The nanobody covered a loop-rich surface of a bacterial ChrR-like cupin domain-containing protein, where prolines and leucines lay among polar and charged side chains at the edge of a helix. All structures and binding outcomes here came from computation, and none was measured.

Target sequence: MSDSQSESRPRVSYVHAGEKPFVDVKAQMQGDRRISVWLKMMNLTPERAFFHTRYDPGLVLQRHSHHSHHYVFVIRGDVRFDGEHCRAGSLIELPEGASFGPIVVGESGAETIEVYFGDCRPIPADLQEWEAIKQERGITELPNPELDVPDWFGERTD

Starting nanobody: EVQLQESGGGLVQAGGSLRLSCAASGRISDDYRMGWFRQAPGKEREFVAEITLITGNTYYADSVKGRFTISRDNAKNTVYLQMNSLKPEDTAVYYCAALGSLFLKKDYWGQGTQVTVSS

Modelled complex:
């Protein structure tokens, strides 16, 4: 194999809103309502992830962390992270391993931009707290929808 | 990859009992829930029972509460469903599942075992 040109220039790449769908990645019943987390995975590589996230109104999600430094920017609606009220325009910075939550989404829902500098998969941080919240709020988790992701995006096995 | 295998299904008369088992081929993280779903012909798959691995808390569908008991082996990797006072309405394929606590995690499903309750 011969490679007469080994250097490449940095390239601009584009992902437009219509190119990626919102996919349901987490569903649960809160009372009689089916509540979901929706992700538009605009960039997903082993090194970085960029999600446009849509939270259904009233969603409650457990405290969790990530193995990567990441940012959450609220672009619409409002959410509370461990009681901290974050409205549109808020930026949350999470160092690797930092946990946040529980997440409580406002009555109008919320949308965020989430940028990960590494592994984007969430890690539960307090399962006892989550069990208590589920009982208190009448939450029943549903099976996770099947994901169409690259082969390298494997499951964690502990 | 973890695989789930159900066993213990069969034909039983109304009022009888069966015990279903679900063996996992590998380690399942404590942040998973394990449980049972069922699907009768022409119906949607429905929740039956689950047990959380970290707490041992159990949850049941109203239609089976008081009649079915979910449990797990302390040595791990196996979950049971004790089904008592069976009714013809319990006739279905029963699926074992291991369900992730958060999202972007894989759920595992068994291939199912038939339970048939005759009058």
């Amino acid at each position: 194999m011969s490679d007469s040109q080994s250097e490449s220039r940095p390239r601009v790449s584009y992902v437009h809103a219509g190119e990626k769908p919102f996919v349901d990645v987490k569903a649960q019943m809160q009372g009689d309502r089916r509540i979901s987390v929706w992700l538009k995975m605009m960039n997903l590589t082993p090194e970085r992830a960029f999600f446009h996230t849509r939270y259904d109104p009233g969603l409650v999600l457990q405290r969790h962390s990530h193995h990567s430094h990441h940012y959450v920017f609220v672009i619409r609606g409002d959410v509370r992270f461990d009681g901290e009220h974050c409205r549109a325009g808020s930026l949350i910075e999470l160092p690797e391993g930092a946990s946040f939550g529980p997440i409580v989404v406002g009555e109008s829902g919320a949308e965020t931009i989430e940028v990960y500098f590494g592994d984007c998969r969430p890690i539960p941080a307090d399962l006892q707290e989550w069990e208590a919240i589920k009982q208190e709020r009448g939450i029943t988790e549903l099976p996770n929808p099947e994901l169409d992701v690259p082969d390298w995006f494997g499951e964690r096995t502990d | 990859e973890v695989q789930l295998q159900e066993s213990g299904g069969g034909l039983v008369q109304a009022g009888g009992s069966l015990r279903l088992s679900c063996a996992a081929s590998g380690r399942i993280s404590d942040d998973y829930r394990m449980g049972w779903f069922r699907q009768a012909p022409g119906k949607e798959r429905e929740f039956v029972a689950e047990i959380t691995l970290i707490t041992g808390n159990t949850y049941y569908a109203d239609s089976v509460k008081g009649r079915f008991t979910i449990s797990r082996d302390n040595a791990k990797n196996t979950v049971y469903l004790q089904m008592n006072s069976l009714k013809p309405e319990d006739t279905a394929v029963y699926y074992c599942a291991a369900l992730g606590s958060l999202f972007l995690k894989k759920d595992y499903w068994g291939q199912g075992t038939q339970v048939t309750v005759s009058s």

Residues were numbered sequentially along each chain, without an antibody numbering scheme. Each step changed only the binder and was compared with the running best, initially the starting design.

## Step 1: position 107

D107N, in CDR3, ranked higher and became the running best. Both Asp and Asn hydrogen-bonded to the backbone of target Asn144, so the contacts did not explain the gain. Removing a negative charge may have helped beside a loop carrying target Glu146.

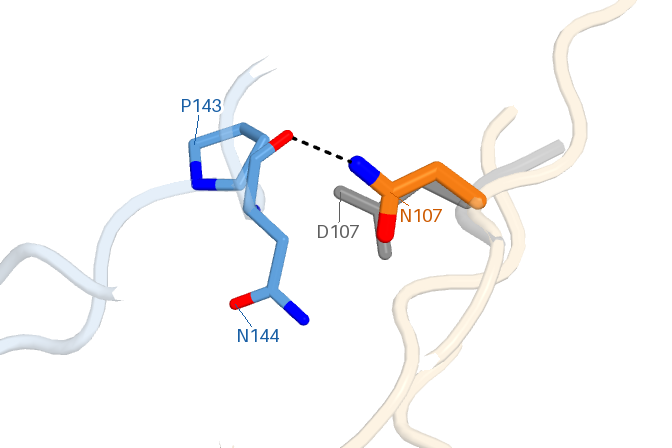
D107N near target Pro143 and Asn144, with the old side chain gray, the new one orange and target residues blue. These views use one predicted model apiece and draw its polar contacts as dashes; only those that persist from model to model count as bonds in the text.

## Step 2: positions 99 and 104

For L99H+L104H, the predicted effect was negative, and both CDR3 leucines stayed. Binder His99 still lay against target Pro143, while His104 kept target Pro122 and Phe153 but traded Leu39 for Arg121. Polar imidazole rings may have suited these largely nonpolar partners less well.

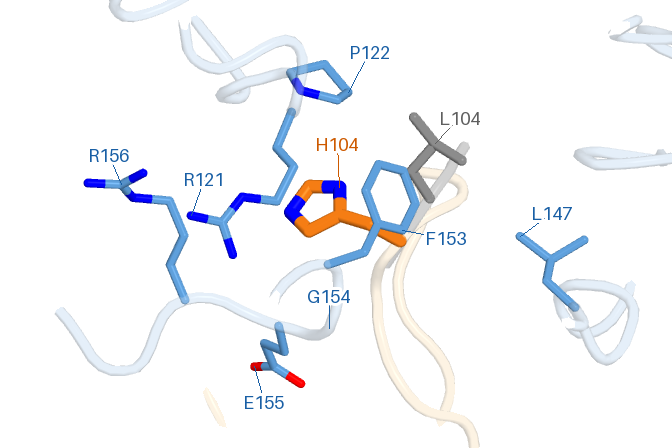
L104H with target Arg121, Pro122, Leu147 and Phe153.

## Step 3: positions 101 and 102

S101T+L102R was predicted to bind far more weakly and was discarded. Binder Leu102 had nestled among target Gln62, His64, Pro122 and Pro124. Arg kept those neighbors and hydrogen-bonded to His64, while binder Thr101 made a backbone hydrogen bond to Gln62. Confining a long, charged side chain there may have cost more than the new bonds returned.

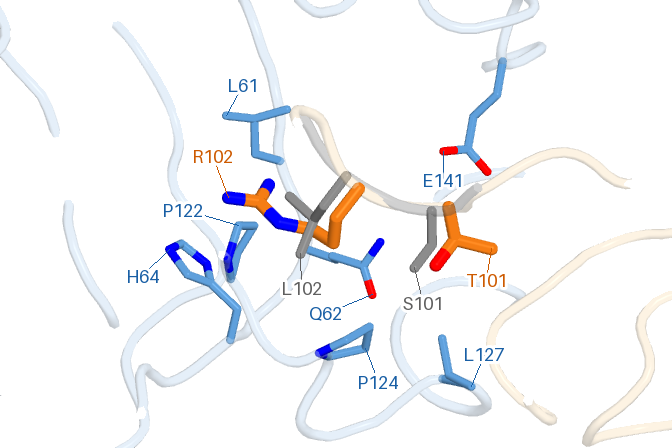
S101T+L102R with target Gln62, His64, Pro122 and Pro124.

## Step 4: positions 52, 55 and 107

T52S+T55S+N107D ranked lower, leaving the running best unchanged. Both CDR2 threonines had rested against target Glu131, and both serines hydrogen-bonded to it. Binder Asp107 kept the backbone bond to target Asn144, but it reversed step 1, so the loss said little about the serines.

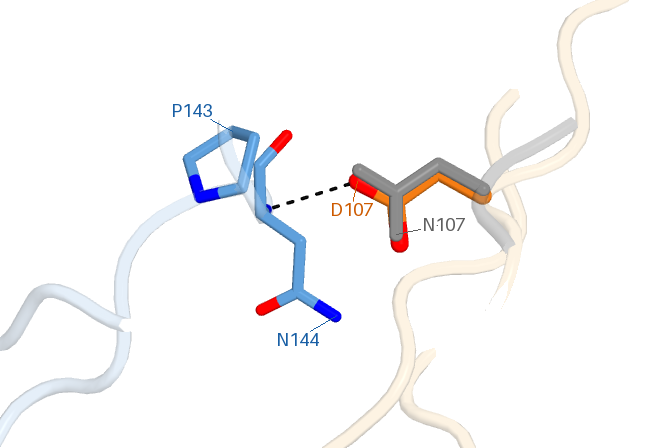
N107D beside target Pro143 and Asn144.

## Step 5: positions 100 and 101

G100E+S101R had a negative predicted effect and was dropped. Both CDR3 positions had only grazed the target. Binder Glu100 now hydrogen-bonded to target Asn144, and Arg101 formed a salt bridge with target Glu131. However, Arg101 also approached the like-charged target Lys134, and binder Lys105 lost its backbone bond to Asn144, which may have outweighed the gains.

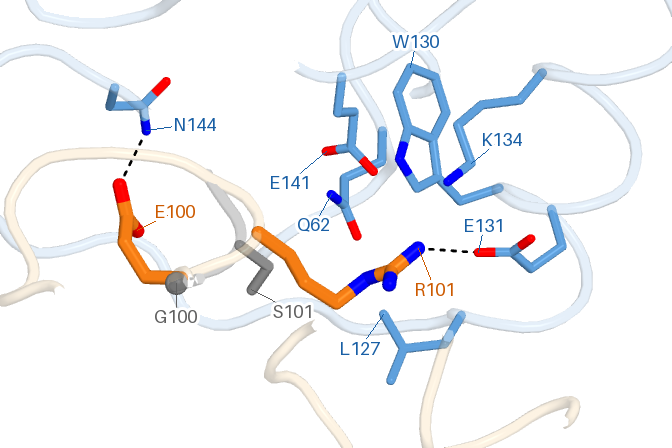
G100E+S101R with target Glu131, Lys134 and Asn144.

## Step 6: positions 54 and 105

I54F+K105G ranked about the same, and neither substitution was adopted. In CDR2, Phe54 extended isoleucine's contact with target Leu127 to Gln128. In CDR3, Gly105 retained lysine's backbone bond to target Asn144. The substitutions might have been individually neutral or might have cancelled out.

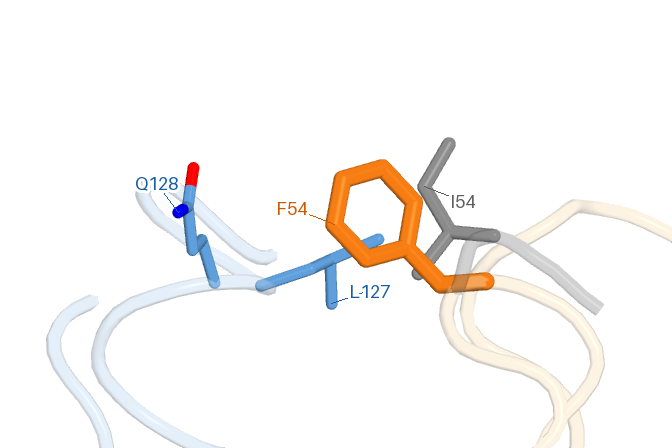
I54F against target Leu127 and Gln128.

## Step 7: positions 59 and 99

With Y59Q+L99Q, the design was predicted to bind more weakly and was set aside. Binder position 59 stayed peripheral, brushing target Thr140 instead of Glu131 and Gln135. Gln99 kept target Pro143 and hydrogen-bonded to the Asn144 backbone, but binder Leu102 and Lys105 lost their own bonds to Asn144, possibly a poor exchange.

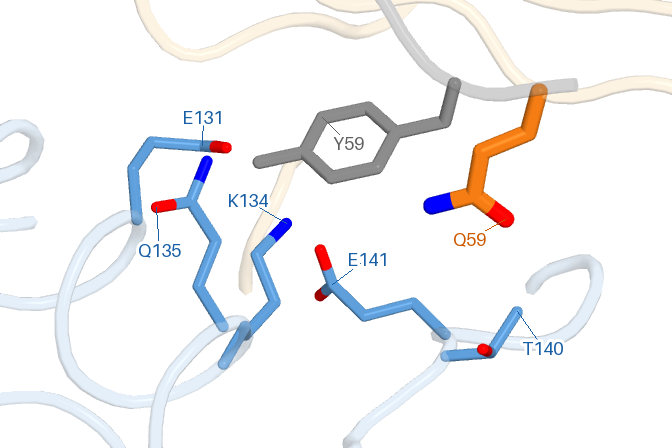
Y59Q near target Glu131, Gln135 and Thr140.

## Step 8: positions 33 and 102

R33E+L102A ranked far lower and went no further. In CDR1, Arg33 had formed a salt bridge with target Glu141, whereas Glu33 paired with target Lys134 but faced like charges at Glu131 and Glu141. Binder Ala102 still touched target Pro122 and Pro124 but no longer reached Gln62 or His64. Charge repulsion and an underfilled pocket were both plausible causes.

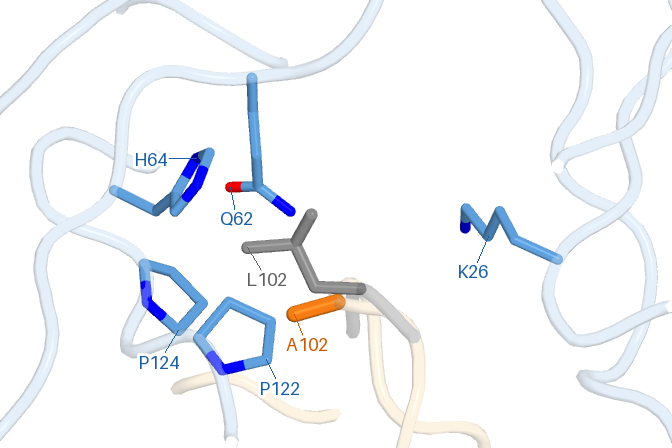
L102A with target Gln62, His64, Pro122 and Pro124.

## Step 9: positions 99, 100 and 103

The predicted effect of L99Y+G100W+F103Q was strongly negative, so none was kept. Binder Tyr99 added target Leu142 to its Pro143 contact, and Trp100 reached target Pro122 and Pro124. Replacing binder Phe103 with Gln preserved target Val25 but gave up Lys26 and Pro122. The new aromatics may have crowded CDR3, though no substitution was isolated.

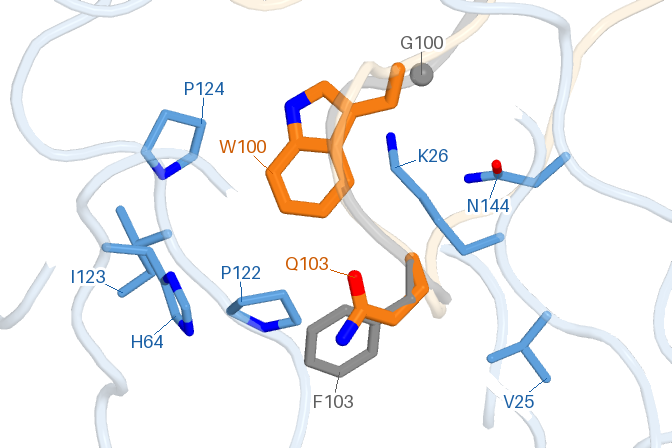
G100W+F103Q with target Val25, Lys26, Pro122 and Pro124.

## Step 10: positions 54 and 55

I54F+T55S was predicted to bind more tightly, and both substitutions joined the running best. Binder Phe54 again covered target Leu127 and Gln128, while Ser55 added a hydrogen bond to threonine's contact with target Glu131. A broad ring beside a small hydroxyl donor apparently suited this helix. Each had appeared earlier with other partners and no net gain, so the credit belonged to the pair.

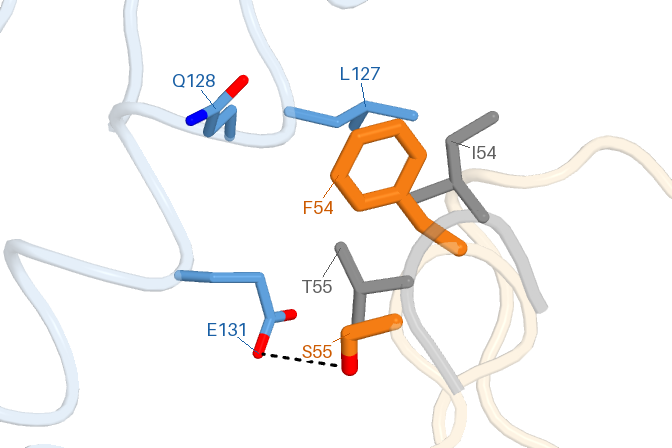
I54F+T55S against target Leu127, Gln128 and Glu131.

## Step 11: positions 57, 103 and 105

N57S+F103Q+K105V ranked higher, and all three were carried forward. Binder Ser57 lost asparagine's hydrogen bond to target Glu131. Gln103 kept only target Val25, releasing Lys26, His64 and Pro122, and Val105 gave up the backbone bond to target Asn144 while skimming Leu147. These losses did not explain the improvement, but the outcome showed that binder Phe103 was replaceable.

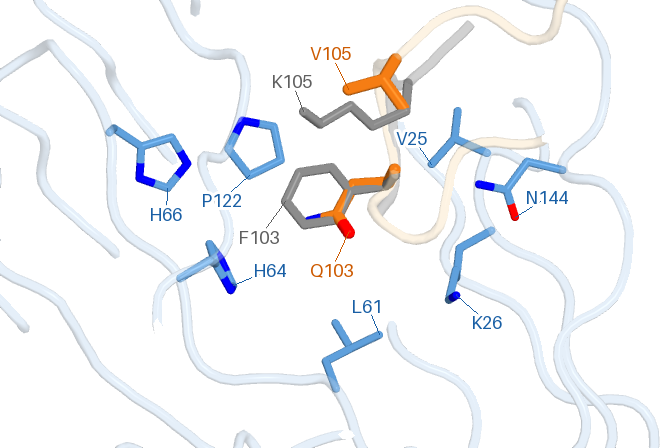
F103Q+K105V with target Val25, Lys26, His64, Pro122 and Asn144.

## Step 12: positions 54 and 100

F54L+G100S was predicted to bind more weakly, so the running best stood. Binder Leu54 retained target Leu127 and Gln128 but lost Glu131, which phenylalanine had by then reached. Ser100 gained a backbone bond to target Asn144, while binder Leu102 lost contact with target His64. Thinner coverage of the helix may have contributed.

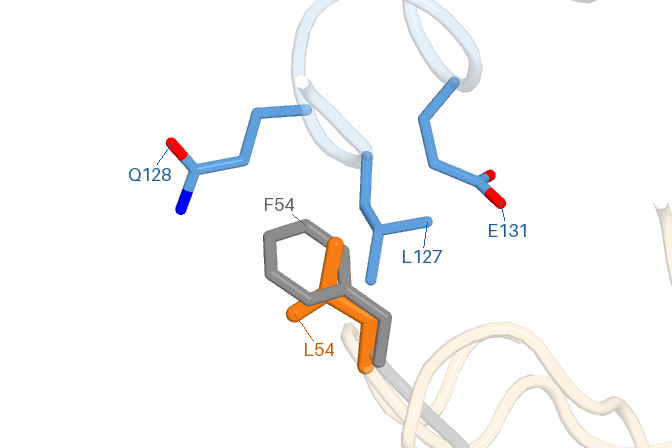
F54L with target Leu127, Gln128 and Glu131.

## Step 13: positions 100 and 101

For G100A+S101N, the predicted effect was positive, giving a new running best. Binder Ala100 made a backbone bond to target Asn144. Ser101 had hydrogen-bonded to target Lys26, Gln62, Trp130 and Glu141; Asn101 bonded to Lys26, Gln28, Gln62 and Asn144 while resting against Trp130 and Glu141. An amide, both donor and acceptor, plausibly suited this polar site, and alanine may have steadied the loop. Elsewhere, binder Asp31 gained a salt bridge with target Arg156.

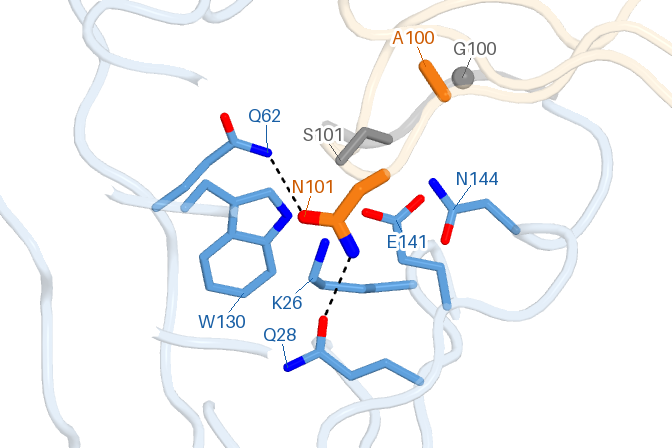
G100A+S101N with target Lys26, Gln28, Gln62, Trp130, Glu141 and Asn144.

## Step 14: positions 99, 101 and 104

L99Y+N101E+L104F ranked far lower and was rejected. Binder Tyr99 added target Leu142, and Phe104 added target Arg121, Leu147 and Phe153. Glu101 formed a salt bridge with target Lys134, but lost the bonds to Gln28 and Asn144 and sat near Glu131 and Glu141. Repulsion or crowding could have overridden the broader contact.

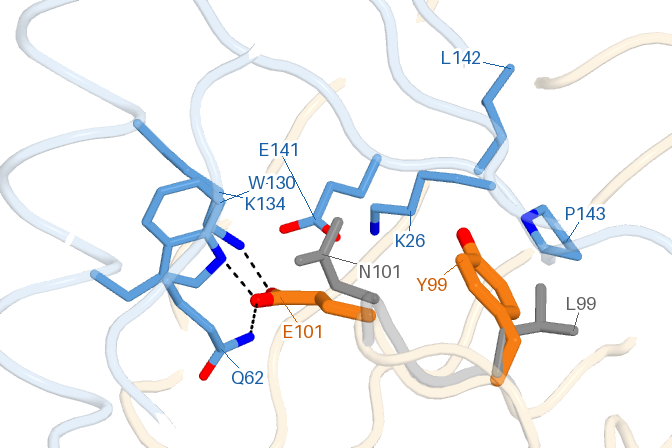
L99Y+N101E with target Lys134, Glu141, Leu142 and Pro143.

## Step 15: positions 54 and 102

F54L+L102I was predicted to bind much more weakly and was not retained. Binder Leu54 held only target Leu127, losing Gln128 and Glu131. Ile102 kept most of leucine's neighbors but lost target Ile123, and the backbone bonds from binder Ala100 to target Asn144 and from Asn101 to target Lys26 disappeared. Either substitution could have been responsible.

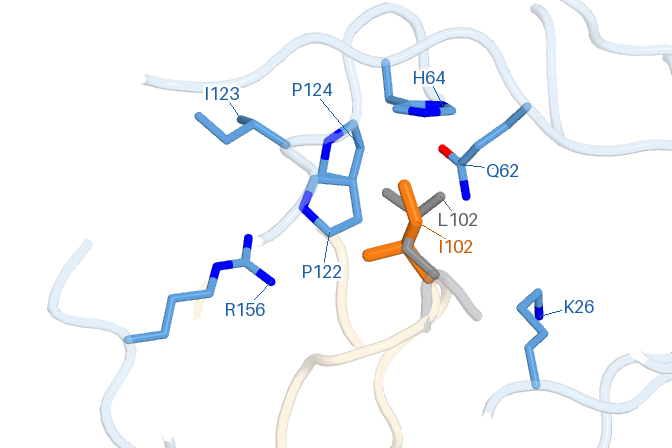
L102I with target Gln62, His64, Pro122, Ile123 and Pro124.

## Step 16: positions 31, 33 and 103

D31S+R33F+Q103V had a large negative predicted effect, and the running best remained. Binder Ser31 and Phe33 still touched the target, but the respective salt bridges to target Arg156 and Glu141 were gone. Binder Val103 added target Lys26 alongside Val25. Losing the CDR1 charge pairs seemed the likeliest cause.

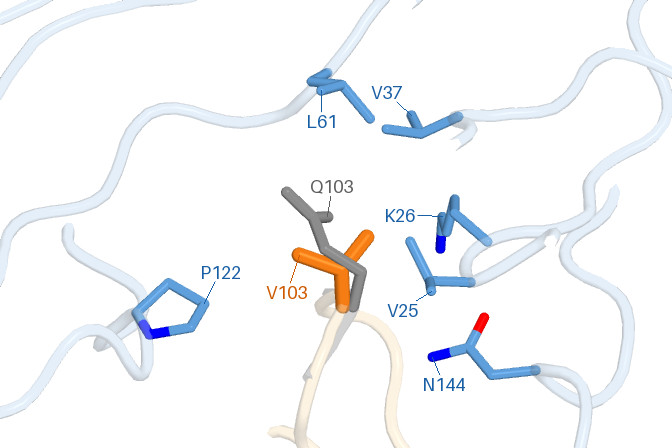
Q103V beside target Val25 and Lys26.

## Step 17: position 102

L102I alone ranked far lower, so leucine stayed. Isoleucine again kept target Gln62, His64, Pro122 and Pro124 but lost Ile123, and the binder's N-terminus let go of target Glu155. Because these side chains are isomers, the result pointed to shape: branching next to the backbone probably fitted the pocket poorly. This substitution could also have accounted for step 15.

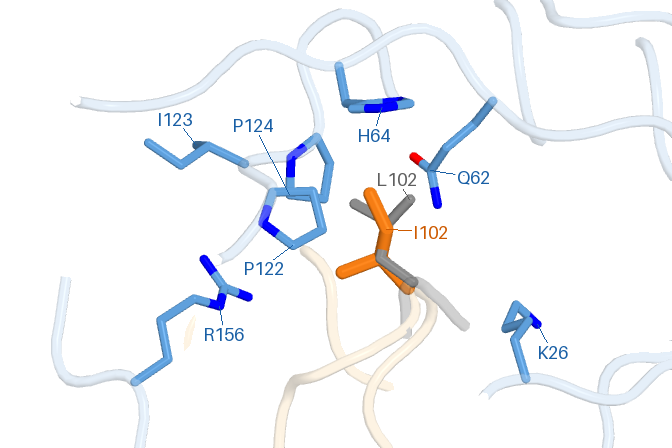
L102I among target Gln62, His64, Pro122, Ile123 and Pro124.

## Step 18: position 31

D31N was predicted to bind far more weakly and was left out. Binder Asn31 preserved aspartate's contacts with target Pro124 and Leu127 but lost the salt bridge to Arg156, as Ser31 had. With side-chain size nearly unchanged, the negative charge appeared to be what mattered.

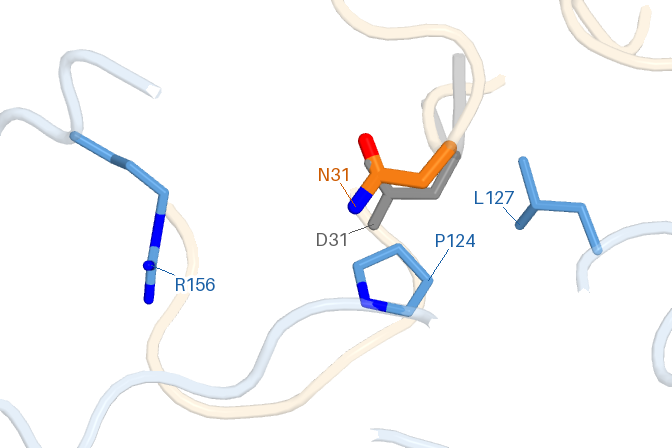
D31N with target Pro124, Leu127 and Arg156.

## The resulting design

The overall best came from step 13 and carried I54F+T55S+N57S+G100A+S101N+F103Q+K105V+D107N. It ranked far higher than the starting design, with a confidently predicted interface.

Final nanobody: EVQLQESGGGLVQAGGSLRLSCAASGRISDDYRMGWFRQAPGKEREFVAEITLFSGSTYYADSVKGRFTISRDNAKNTVYLQMNSLKPEDTAVYYCAALANLQLVKNYWGQGTQVTVSS

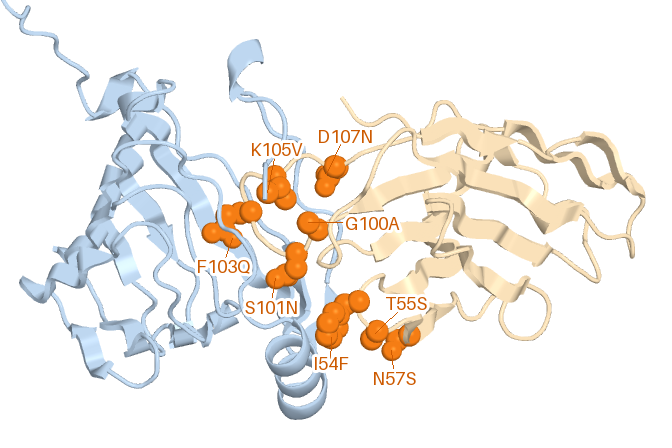
The whole final complex, with the target pale blue, the binder pale orange and side chains differing from the start as orange spheres.

## What the target wanted

The predictions most clearly favored three binder residues, each tested by a single substitution. Leu102 filled the pocket formed by target Gln62, His64 and Pro122 through Pro124, where even isoleucine fared badly. Asp31 supplied a negative charge opposite target Arg156. Neutral Asn107 was preferred to Asp beside target Asn144 and Glu146.

Support for the rest came from combined substitutions and was less certain. The predictions favored binder Arg33 opposite target Glu141, aromatic Phe54 with Ser55 along the Leu127 to Glu131 helix, and small Ala100 beside a neutral amide at 101. They also favored keeping binder Leu99 on target Pro143 and Leu104 against target Leu39, Phe51 and Pro122, while binder positions 57, 103 and 105 tolerated change.

The predictions argued against neutralizing the CDR1 salt bridges or reshaping binder Leu102 and, more tentatively, against charges at binder positions 100 and 101 or bulky rings at 99, 100 and 104. Extra contacts repeatedly accompanied lower ranks, so the modelled preference appeared to be for matching shape and local charge.